# Tuning a nanobody against a YlbF family regulator

The target is a YlbF family regulator from Anaeromyxobacter sp. PSR-1.

Target sequence: MTLSDHADRERVLSSTDRLVEALKSTPAVQRFAEASHRFETDPDVRSIVDALQRFQRVQQSGGMSERELEAARDAQARFRNNGVVQSFIAAQGAVQSLLQEANRVVSETLGLDFAQTGGPAGGGC

Starting nanobody, numbered sequentially along the chain: QVQLVESGGGLVQAGGSLRLSCAASGSIFIILSMGWYRQAPGKQRELVAAISHFGLIDYADSVKGRFTLSRDNAKNTVYLQMNSLKPEDTAVYYCNVEGFRDYWGQGTQVTVSS

Predicted complex (target, then binder):
């Protein structure tokens, strides 16, 4: 590695740090951090997740009775329809859209598929 | 962007077997469930089998004991092993991935002849 290669790498890494700071300041990333925290700490979500994990263990260990299957379906519906869960899923989608746009800009500027999204055109979205 | 790659459909005699596969590729999301639905002509699309994020598997009553859903977590891929096939299993089978939006495959035809 030459001195020039080292200086070039340091410039890229420094610029990447600035990009990360810009991304962290966006509403999408801030909302994702808030929603993630709520998802991990909400008592109702924790209760539902604990039930689902217990049902999964029962199913693995020998299968489930009809009553247990009904209860597991109800718990999955409660998870799916929970407002904190829905907010977290939506916030993740918003961050994915932001990152796809950032990838598109980089890919178009460099004339290559930067994050290797593998789309039909070989570039971002 | 999520892409679903389906394979394994075809024509088979009653009592035979088929194995369907569906791979989800693209950006990683929280996946609430992955699985299979089917639609016969003139009927509504119905659940066949799905596996939740937590590994819980749900089967339609009409396929219990005959169909087995499995998942390769490393590849975001689900497999549907269909045994003891009956003419009433004839339908277009669609892969479904549920996340921040629903993703559907193109569908694969399964035809069971008597």
């Amino acid at each position: 590695m030459t001195l020039s290669d080292h200086a070039d790498r340091e410039r890229v890494l420094s610029s990447t740090d600035r990009l990360v700071e810009a991304l962290k300041s966006t509403p999408a990333v801030q909302r994702f951090a808030e929603a993630s925290h709520r998802f991990e700490t909400d008592p109702d979500v924790r209760s539902i997740v604990d039930a689902l994990q217990r049902f999964q263990r029962v199913q693995q260990s020998g299968g489930m009775s009809e009553r247990e299957l009904e209860a597991a379906r109800d718990a999955q519906a409660r998870f799916r329809n929970n407002g904190v869960v829905q907010s977290f899923i939506a916030a993740q989608g918003a961050v994915q859209s932001l990152l796809q746009e950032a990838n598109r800009v980089v890919s178009e500027t460099l004339g290559l598929d930067f994050a290797q999204t593998g789309g039909p055109a070989g570039g971002g979205c | 962007q999520v892409q679903l790659v389906e394979s394994g459909g075809g024509l088979v005699q009653a009592g035979g077997s088929l194995r369907l596969s569906c791979a989800a590729s693209g950006s990683i999301f929280i996946i609430l469930s992955m699985g299979w639905y089917r639609q016969a002509p003139g009927k509504q699309r119905e659940l066949v089998a799905a596996i939740s994020h937590f590994g819980l598997i749900d089967y339609a009553d009409s396929v219990k004991g005959r169909f087995t859903l499995s998942r390769d977590n490393a590849k975001n891929t689900v497999y549907l092993q269909m045994n003891s096939l009956k003419p009433e299993d004839t339908a277009v089978y669609y892969c479904n991935v549920e996340g921040f939006r629903d993703y559907w495959g193109q569908g694969t035809q399964v035809t069971v002849s008597s």

All structures and effects described here are computed from models of the binding interface, not measured.

## CDR2 and the surface around the target's Phe79

The first variant gives the nanobody leucine in place of Phe54 and glutamate in place of Asp58, and it is predicted to impair binding severely. In the starting design, Phe54 rests against the target's Val49, Leu52 and Phe79, while Asp58 forms a salt bridge with its Arg73. The variant cannot be placed reliably on the target. Losing the ring or lengthening the acid could be responsible, and the starting design remains the current lead.

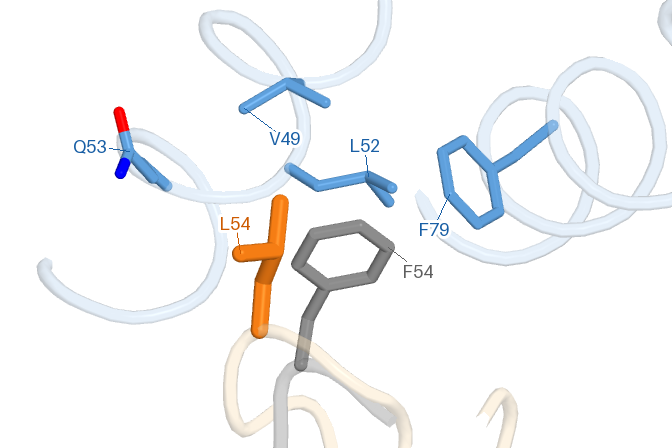
Leucine in place of Phe54 near the target's Val49, Leu52, Gln53 and Phe79, with the old side chain gray, the new one orange and target residues blue. In every panel, a dashed line is a polar contact in that particular model; the text counts only contacts that most of the models share.

## CDR1 along the target's Gln96 helix

Next come leucine in place of Ser27 and tyrosine in place of Ile28, both in CDR1. The modelled interface improves. Position 27 only grazes the target's Gln96 either way. Tyr28 keeps the backbone hydrogen bond to Gln96 and now also lies against that residue and Leu99, while the nanobody's Phe29 gains contact with the target's Phe32 and Val95. The loop seems to cover more nonpolar surface, and both mutations pass into the current lead.

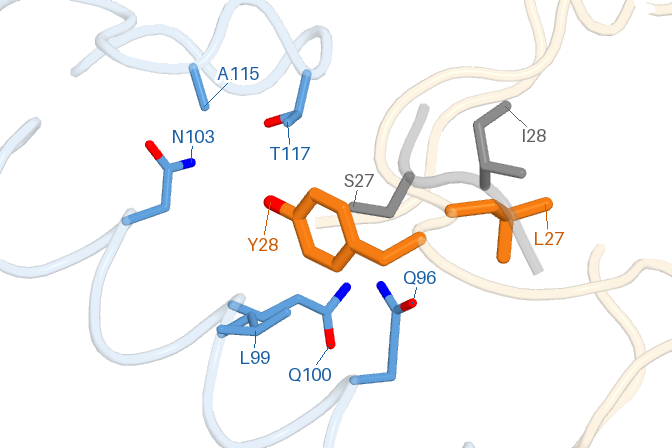
Leucine in place of Ser27 and tyrosine in place of Ile28, with the target's Gln96, Leu99, Gln100 and Asn103.

Proline in place of Gly26, together with phenylalanine in place of Tyr59, is predicted to diminish binding. The backbone hydrogen bond from CDR1's Gly26 to the target's Gln96 disappears, as does the faint contact between CDR2's Tyr59 and the target's Arg73. Proline restricts the backbone and has no amide hydrogen, which may explain the lost bond, though the two mutations cannot be separated. Neither is kept.

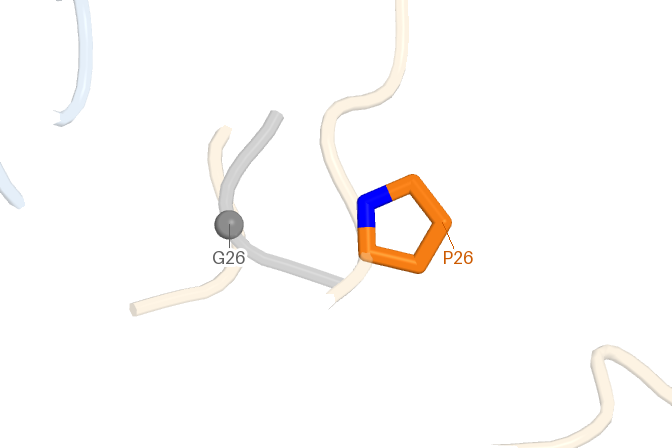
Proline in place of Gly26, with the old binder laid onto the new pose and no target residue near enough to draw.

With tyrosine in place of Phe29, the modelled interface deteriorates. Phe29 touches the target's Phe32, Gln92, Val95 and Gln96, whereas tyrosine holds on to only the glutamines. The added hydroxyl probably suits the nonpolar patch of Phe32 and Val95 poorly, so phenylalanine stays.

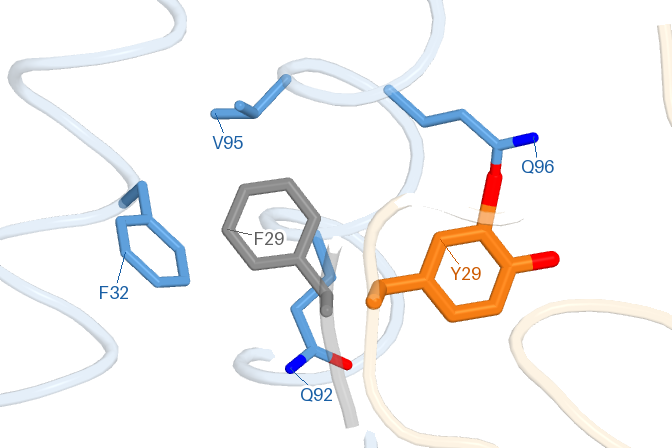
Tyrosine in place of Phe29, beside the target's Phe32, Gln92, Val95 and Gln96.

Threonine in place of Leu27 is predicted to impair binding. Leucine merely brushes the target's Gln96, and threonine makes no lasting contact. Further along the loop, Ile30 gains a backbone hydrogen bond to the target's Gln92, but Phe29 comes away from Phe32 and Val95. Leu27, which is retained, may therefore work indirectly by helping to position Phe29.

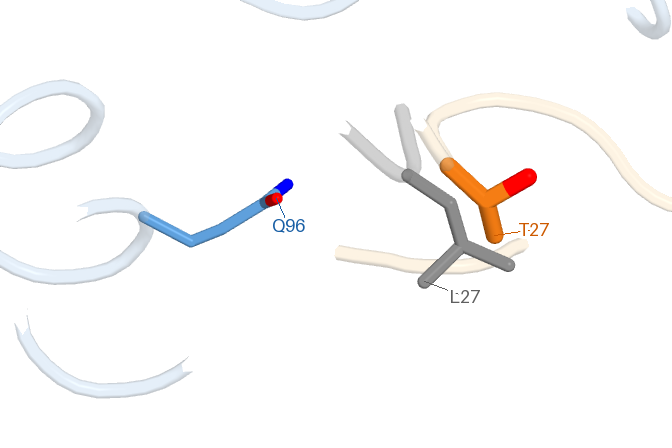
Threonine in place of Leu27, shown with the target's Gln96.

A variant combining tyrosine in place of Phe29 with proline in place of Gly55 is predicted to diminish binding sharply. Tyr29 again misses the target's Phe32 and Val95. In CDR2, Gly55 lightly touches the target's Gln56 and Gln59, and proline settles against Gln56. The nanobody's Tyr28 also reaches the target's Thr117. Since Tyr29 alone costs less, proline probably adds to the damage, perhaps by straining the loop. The current lead is unchanged.

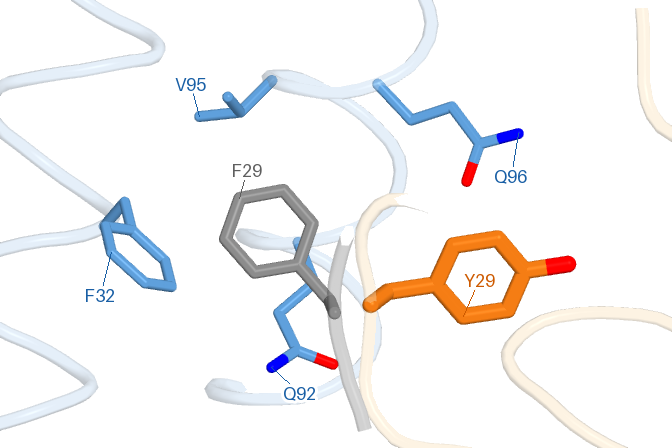
Tyrosine in place of Phe29 in the paired variant, with the target's Phe32, Gln92, Val95 and Gln96.

## Contacts across the three loops

Glutamine in place of Phe29 arrives with isoleucine in place of Leu56, and the modelled interface deteriorates. Gln29 touches the target's Gln92 and hydrogen bonds to Gln96, but gives up Phe32 and Val95. In CDR2, Leu56 sits against the target's Leu52, Phe55 and Gln56, while isoleucine meets Ala72 and Gln76 instead. Backbone hydrogen bonds appear from the nanobody's Ile30 to Gln92 and from its Phe54 to Gln56. These polar gains apparently fail to repay the lost hydrophobic contacts, and the variant is dropped.

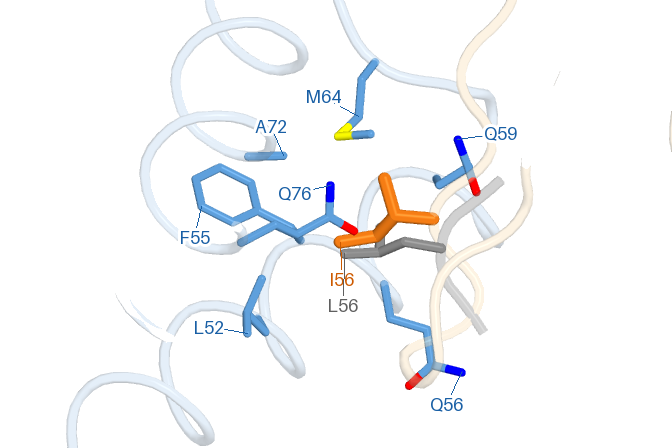
Isoleucine in place of Leu56, among the target's Leu52, Phe55, Gln56, Ala72 and Gln76.

Putting threonine in place of Leu56 and leucine in place of Glu98 is predicted to impair binding greatly. No dependable binding pose emerges. Threonine is smaller and more polar than the leucine that covers the target's Leu52 and Phe55, and leucine in CDR3 cannot reproduce Glu98's salt bridge to the target's Arg80. Either loss could matter, and both original residues stay.

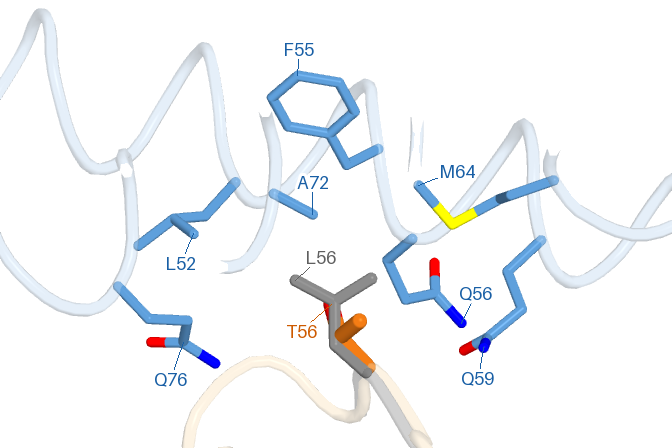
Threonine in place of Leu56, laid onto the earlier design's pose near the target's Leu52, Phe55 and Gln56.

With aspartate in place of Ile30 as the only mutation, the modelled interface deteriorates drastically. This CDR1 isoleucine leans on the target's Gln92, and in the starting design it also touches Phe88. The aspartate variant has no trustworthy pose. A plausible reason is the cost of stripping water from a charged group in a partly nonpolar site. Ile30 is kept.

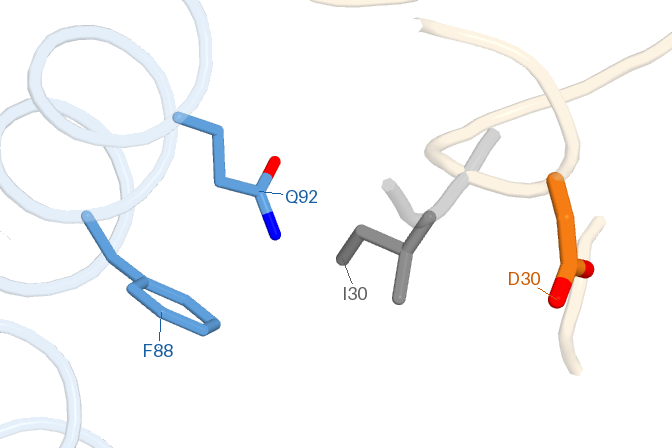
Aspartate in place of Ile30, overlaid on the earlier design's pose with the target's Phe88 and Gln92.

Glycine in place of Glu98 is predicted to diminish binding. Glutamate both lies along the target's Arg80 and pairs with its charge, and glycine does neither. A new contact between the nanobody's Tyr28 and the target's Thr117 does not compensate. The salt bridge appears useful, although glycine may also loosen CDR3, and Glu98 stays.

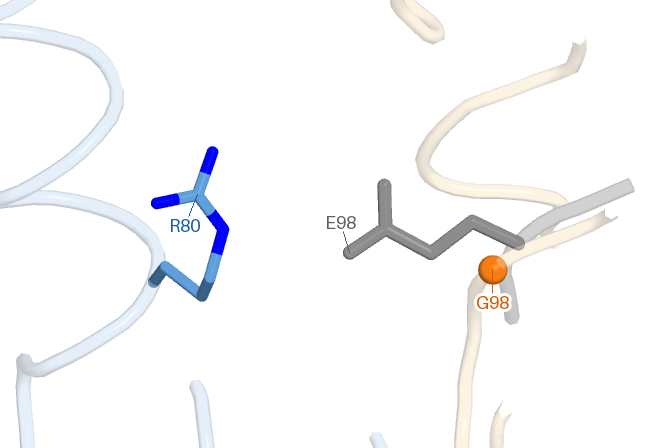
Glycine in place of Glu98, opposite the target's Arg80.

The modelled interface deteriorates markedly with valine in place of Leu56 and valine in place of Phe100. Val56 still meets the target's Phe55 and Gln56 but no longer Leu52. In CDR3, Val100 keeps the target's Ile89 and Gly93 but loses Gln96. Both side chains seem too short to cover the same ground, though their shares of the loss are unknown. Neither is adopted.

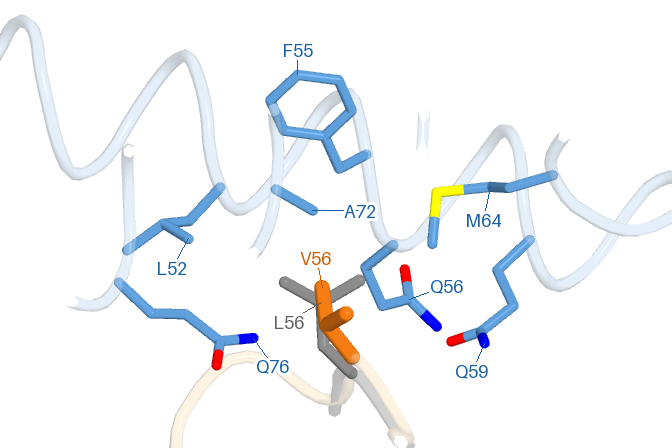
Valine in place of Leu56, near the target's Leu52, Phe55, Gln56 and Gln59.

## The aromatic side chains of CDR1 and CDR2

Isoleucine in place of Phe54, paired with lysine in place of Asp58, is predicted to diminish binding severely. The model finds no convincing pose. The ring that faces the target's Val49, Leu52 and Phe79 is gone, and a positive charge replaces the salt bridge partner of its Arg73. Repulsion is a likely contributor, but as in the first variant, the two positions change together. The current lead stands.

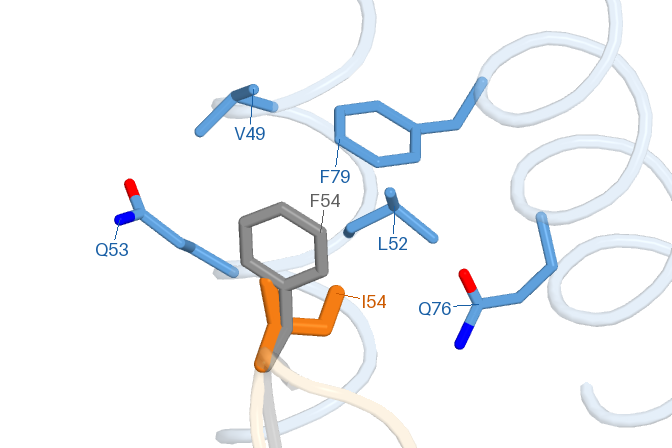
Isoleucine in place of Phe54, set on the earlier design's pose beside the target's Val49, Leu52 and Phe79.

Isoleucine in place of Tyr28 and valine in place of Phe29 are together predicted to impair binding substantially. The nanobody shifts on the target. Ile28 still touches the target's Gln96 and Leu99 but loses the backbone hydrogen bond, and Val29 keeps the glutamines without reaching Phe32 or Val95. The rings may help seat CDR1, and both are retained.

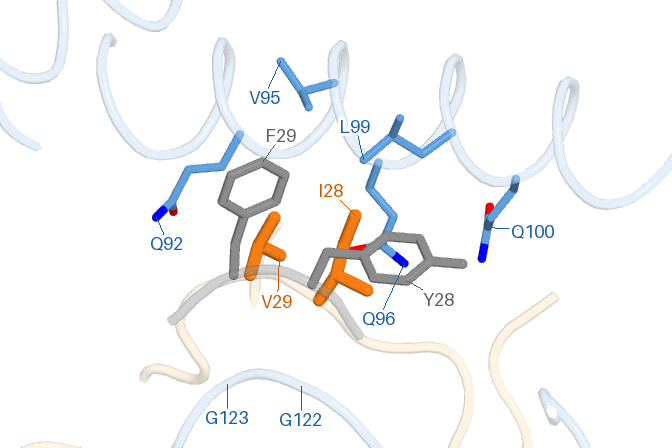
Isoleucine in place of Tyr28 and valine in place of Phe29, with the target's Gln92, Val95, Gln96 and Leu99.

Tyrosine in place of Phe54 is predicted to boost binding, and this variant becomes the current lead. Both rings touch the target's Val49, Leu52 and Phe79, so the contacts do not explain the gain. Unlike position 29, this site evidently accommodates a hydroxyl, perhaps because polar target residues such as Gln53 and Gln76 lie nearby.

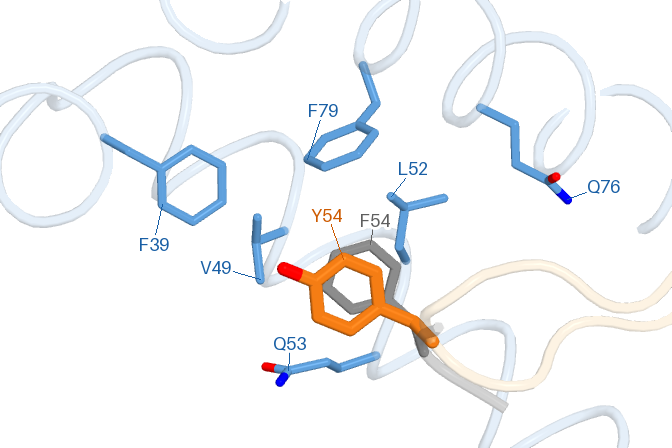
Tyrosine in place of Phe54, among the target's Phe39, Val49, Leu52, Gln53, Gln76 and Phe79.

## The target's phenylalanine cluster

With leucine in place of Ile31 and alanine in place of Gly99, the modelled interface improves. In CDR1, Ile31 has no consistent target contact, but leucine nestles among the target's Phe39, Phe79, Phe88 and Ile89. CDR3's position 99 only skims Ile89 before and after, and the nanobody's Phe29 loses touch with Gln96. Leucine branches further from the backbone than isoleucine, which may let it enter this hydrophobic cluster, though alanine could contribute too. Both mutations join the current lead.

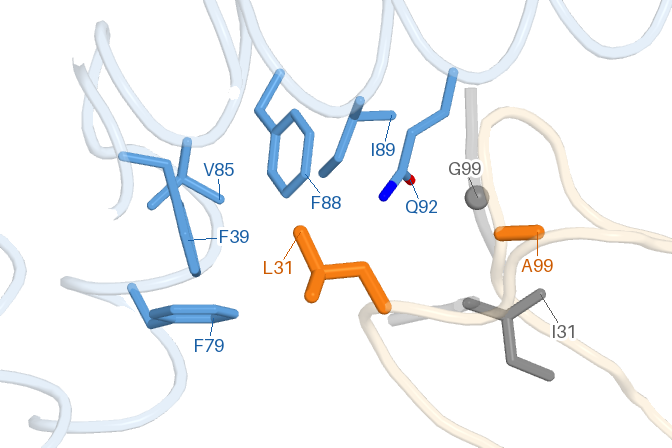
Leucine in place of Ile31 and alanine in place of Gly99, with the target's Phe39, Phe79, Phe88 and Ile89.

Another variant has isoleucine in place of Tyr28 and phenylalanine in place of Leu31, and it is predicted to impair binding. The pose moves. Phe31 only grazes the target's Phe79, and Ile28 trades Gln96 and Leu99 for a faint touch on Gln92. The nanobody's Gly26 loses its bond to Gln96, and its Phe29 stops resting on Gln92 and Val95. In exchange, its Gln1 meets the target's Gln100, and the backbones of Leu27 and Phe29 bond to Gln96 and Gln92, respectively. Phenylalanine may be too bulky for the cluster, but losing Tyr28 could also displace the loop. Neither mutation is kept.

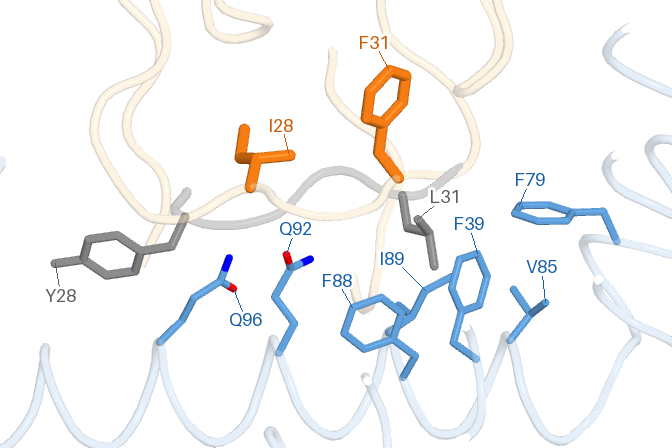
Phenylalanine in place of Leu31 and isoleucine in place of Tyr28, near the target's Phe39, Phe79, Phe88, Gln92 and Gln96.

Serine in place of Leu27 and phenylalanine in place of Tyr54 restore two starting residues, and the modelled interface deteriorates sharply. Position 27 still just brushes the target's Gln96, and Phe54 lacks the contact with Gln53 that Tyr54 makes in the current lead. The pose shifts, and Leu31 leaves the target's Phe39, Phe79 and Phe88. The nanobody's Phe29 regains Gln96, and its Ser52 and Leu56 engage Gln76, apparently to little benefit. Leu31's fit may depend on Leu27, Tyr54 or both, and the variant is set aside.

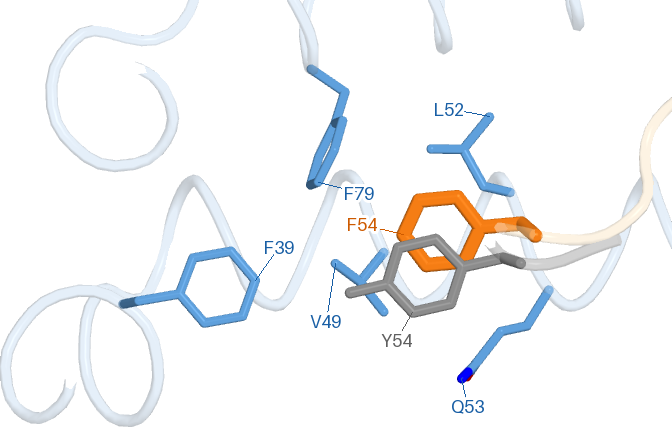
Phenylalanine in place of Tyr54, with the target's Phe39, Val49, Leu52, Gln53 and Phe79.

## What this target wants from a binder

The best design carries the mutations to Leu27, Tyr28, Leu31, Tyr54 and Ala99. It is predicted to bind far better than the starting nanobody, and its interface is modelled with confidence.

Final sequence: QVQLVESGGGLVQAGGSLRLSCAASGLYFILLSMGWYRQAPGKQRELVAAISHYGLIDYADSVKGRFTLSRDNAKNTVYLQMNSLKPEDTAVYYCNVEAFRDYWGQGTQVTVSS

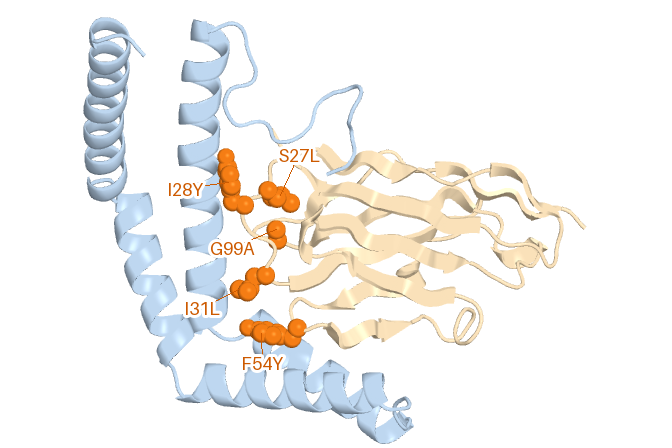
The final complex, with the target pale blue, the nanobody pale orange and side chains that differ from the start as orange spheres.

The predictions favor well-fitted hydrophobic side chains across the target's helices. In CDR1, that means Tyr28 against the target's Gln96 and Leu99, Phe29 against its Phe32 and Val95, and Leu31 in the cluster of Phe39, Phe79, Phe88 and Ile89, with the nanobody's Leu32 alongside. Leucine at 27 and isoleucine at 30 are favored despite little direct contact in the final model. CDR2 does best with tyrosine at 54, over the target's Val49, Leu52 and Phe79, and leucine at 56, against its Phe55. In CDR3, Phe100 covers the target's Ile89 and Gly93.

Polar contacts complete the fit. The nanobody's Asp58 and Glu98 pair with the target's Arg73 and Arg80, the backbones of Gly26 and Tyr28 bond to its Gln96, and the backbone of Ile57 bonds to its Gln59.

Single mutations argue against a hydroxyl on the ring at 29, aspartate at 30, threonine at 27 and glycine at 98. Paired mutations give less certain warnings against proline at 26 or 55, loss of the rings at 28, 54 or 100, a bulkier residue at 31, beta-branched residues at 56 and a positive charge facing Arg73.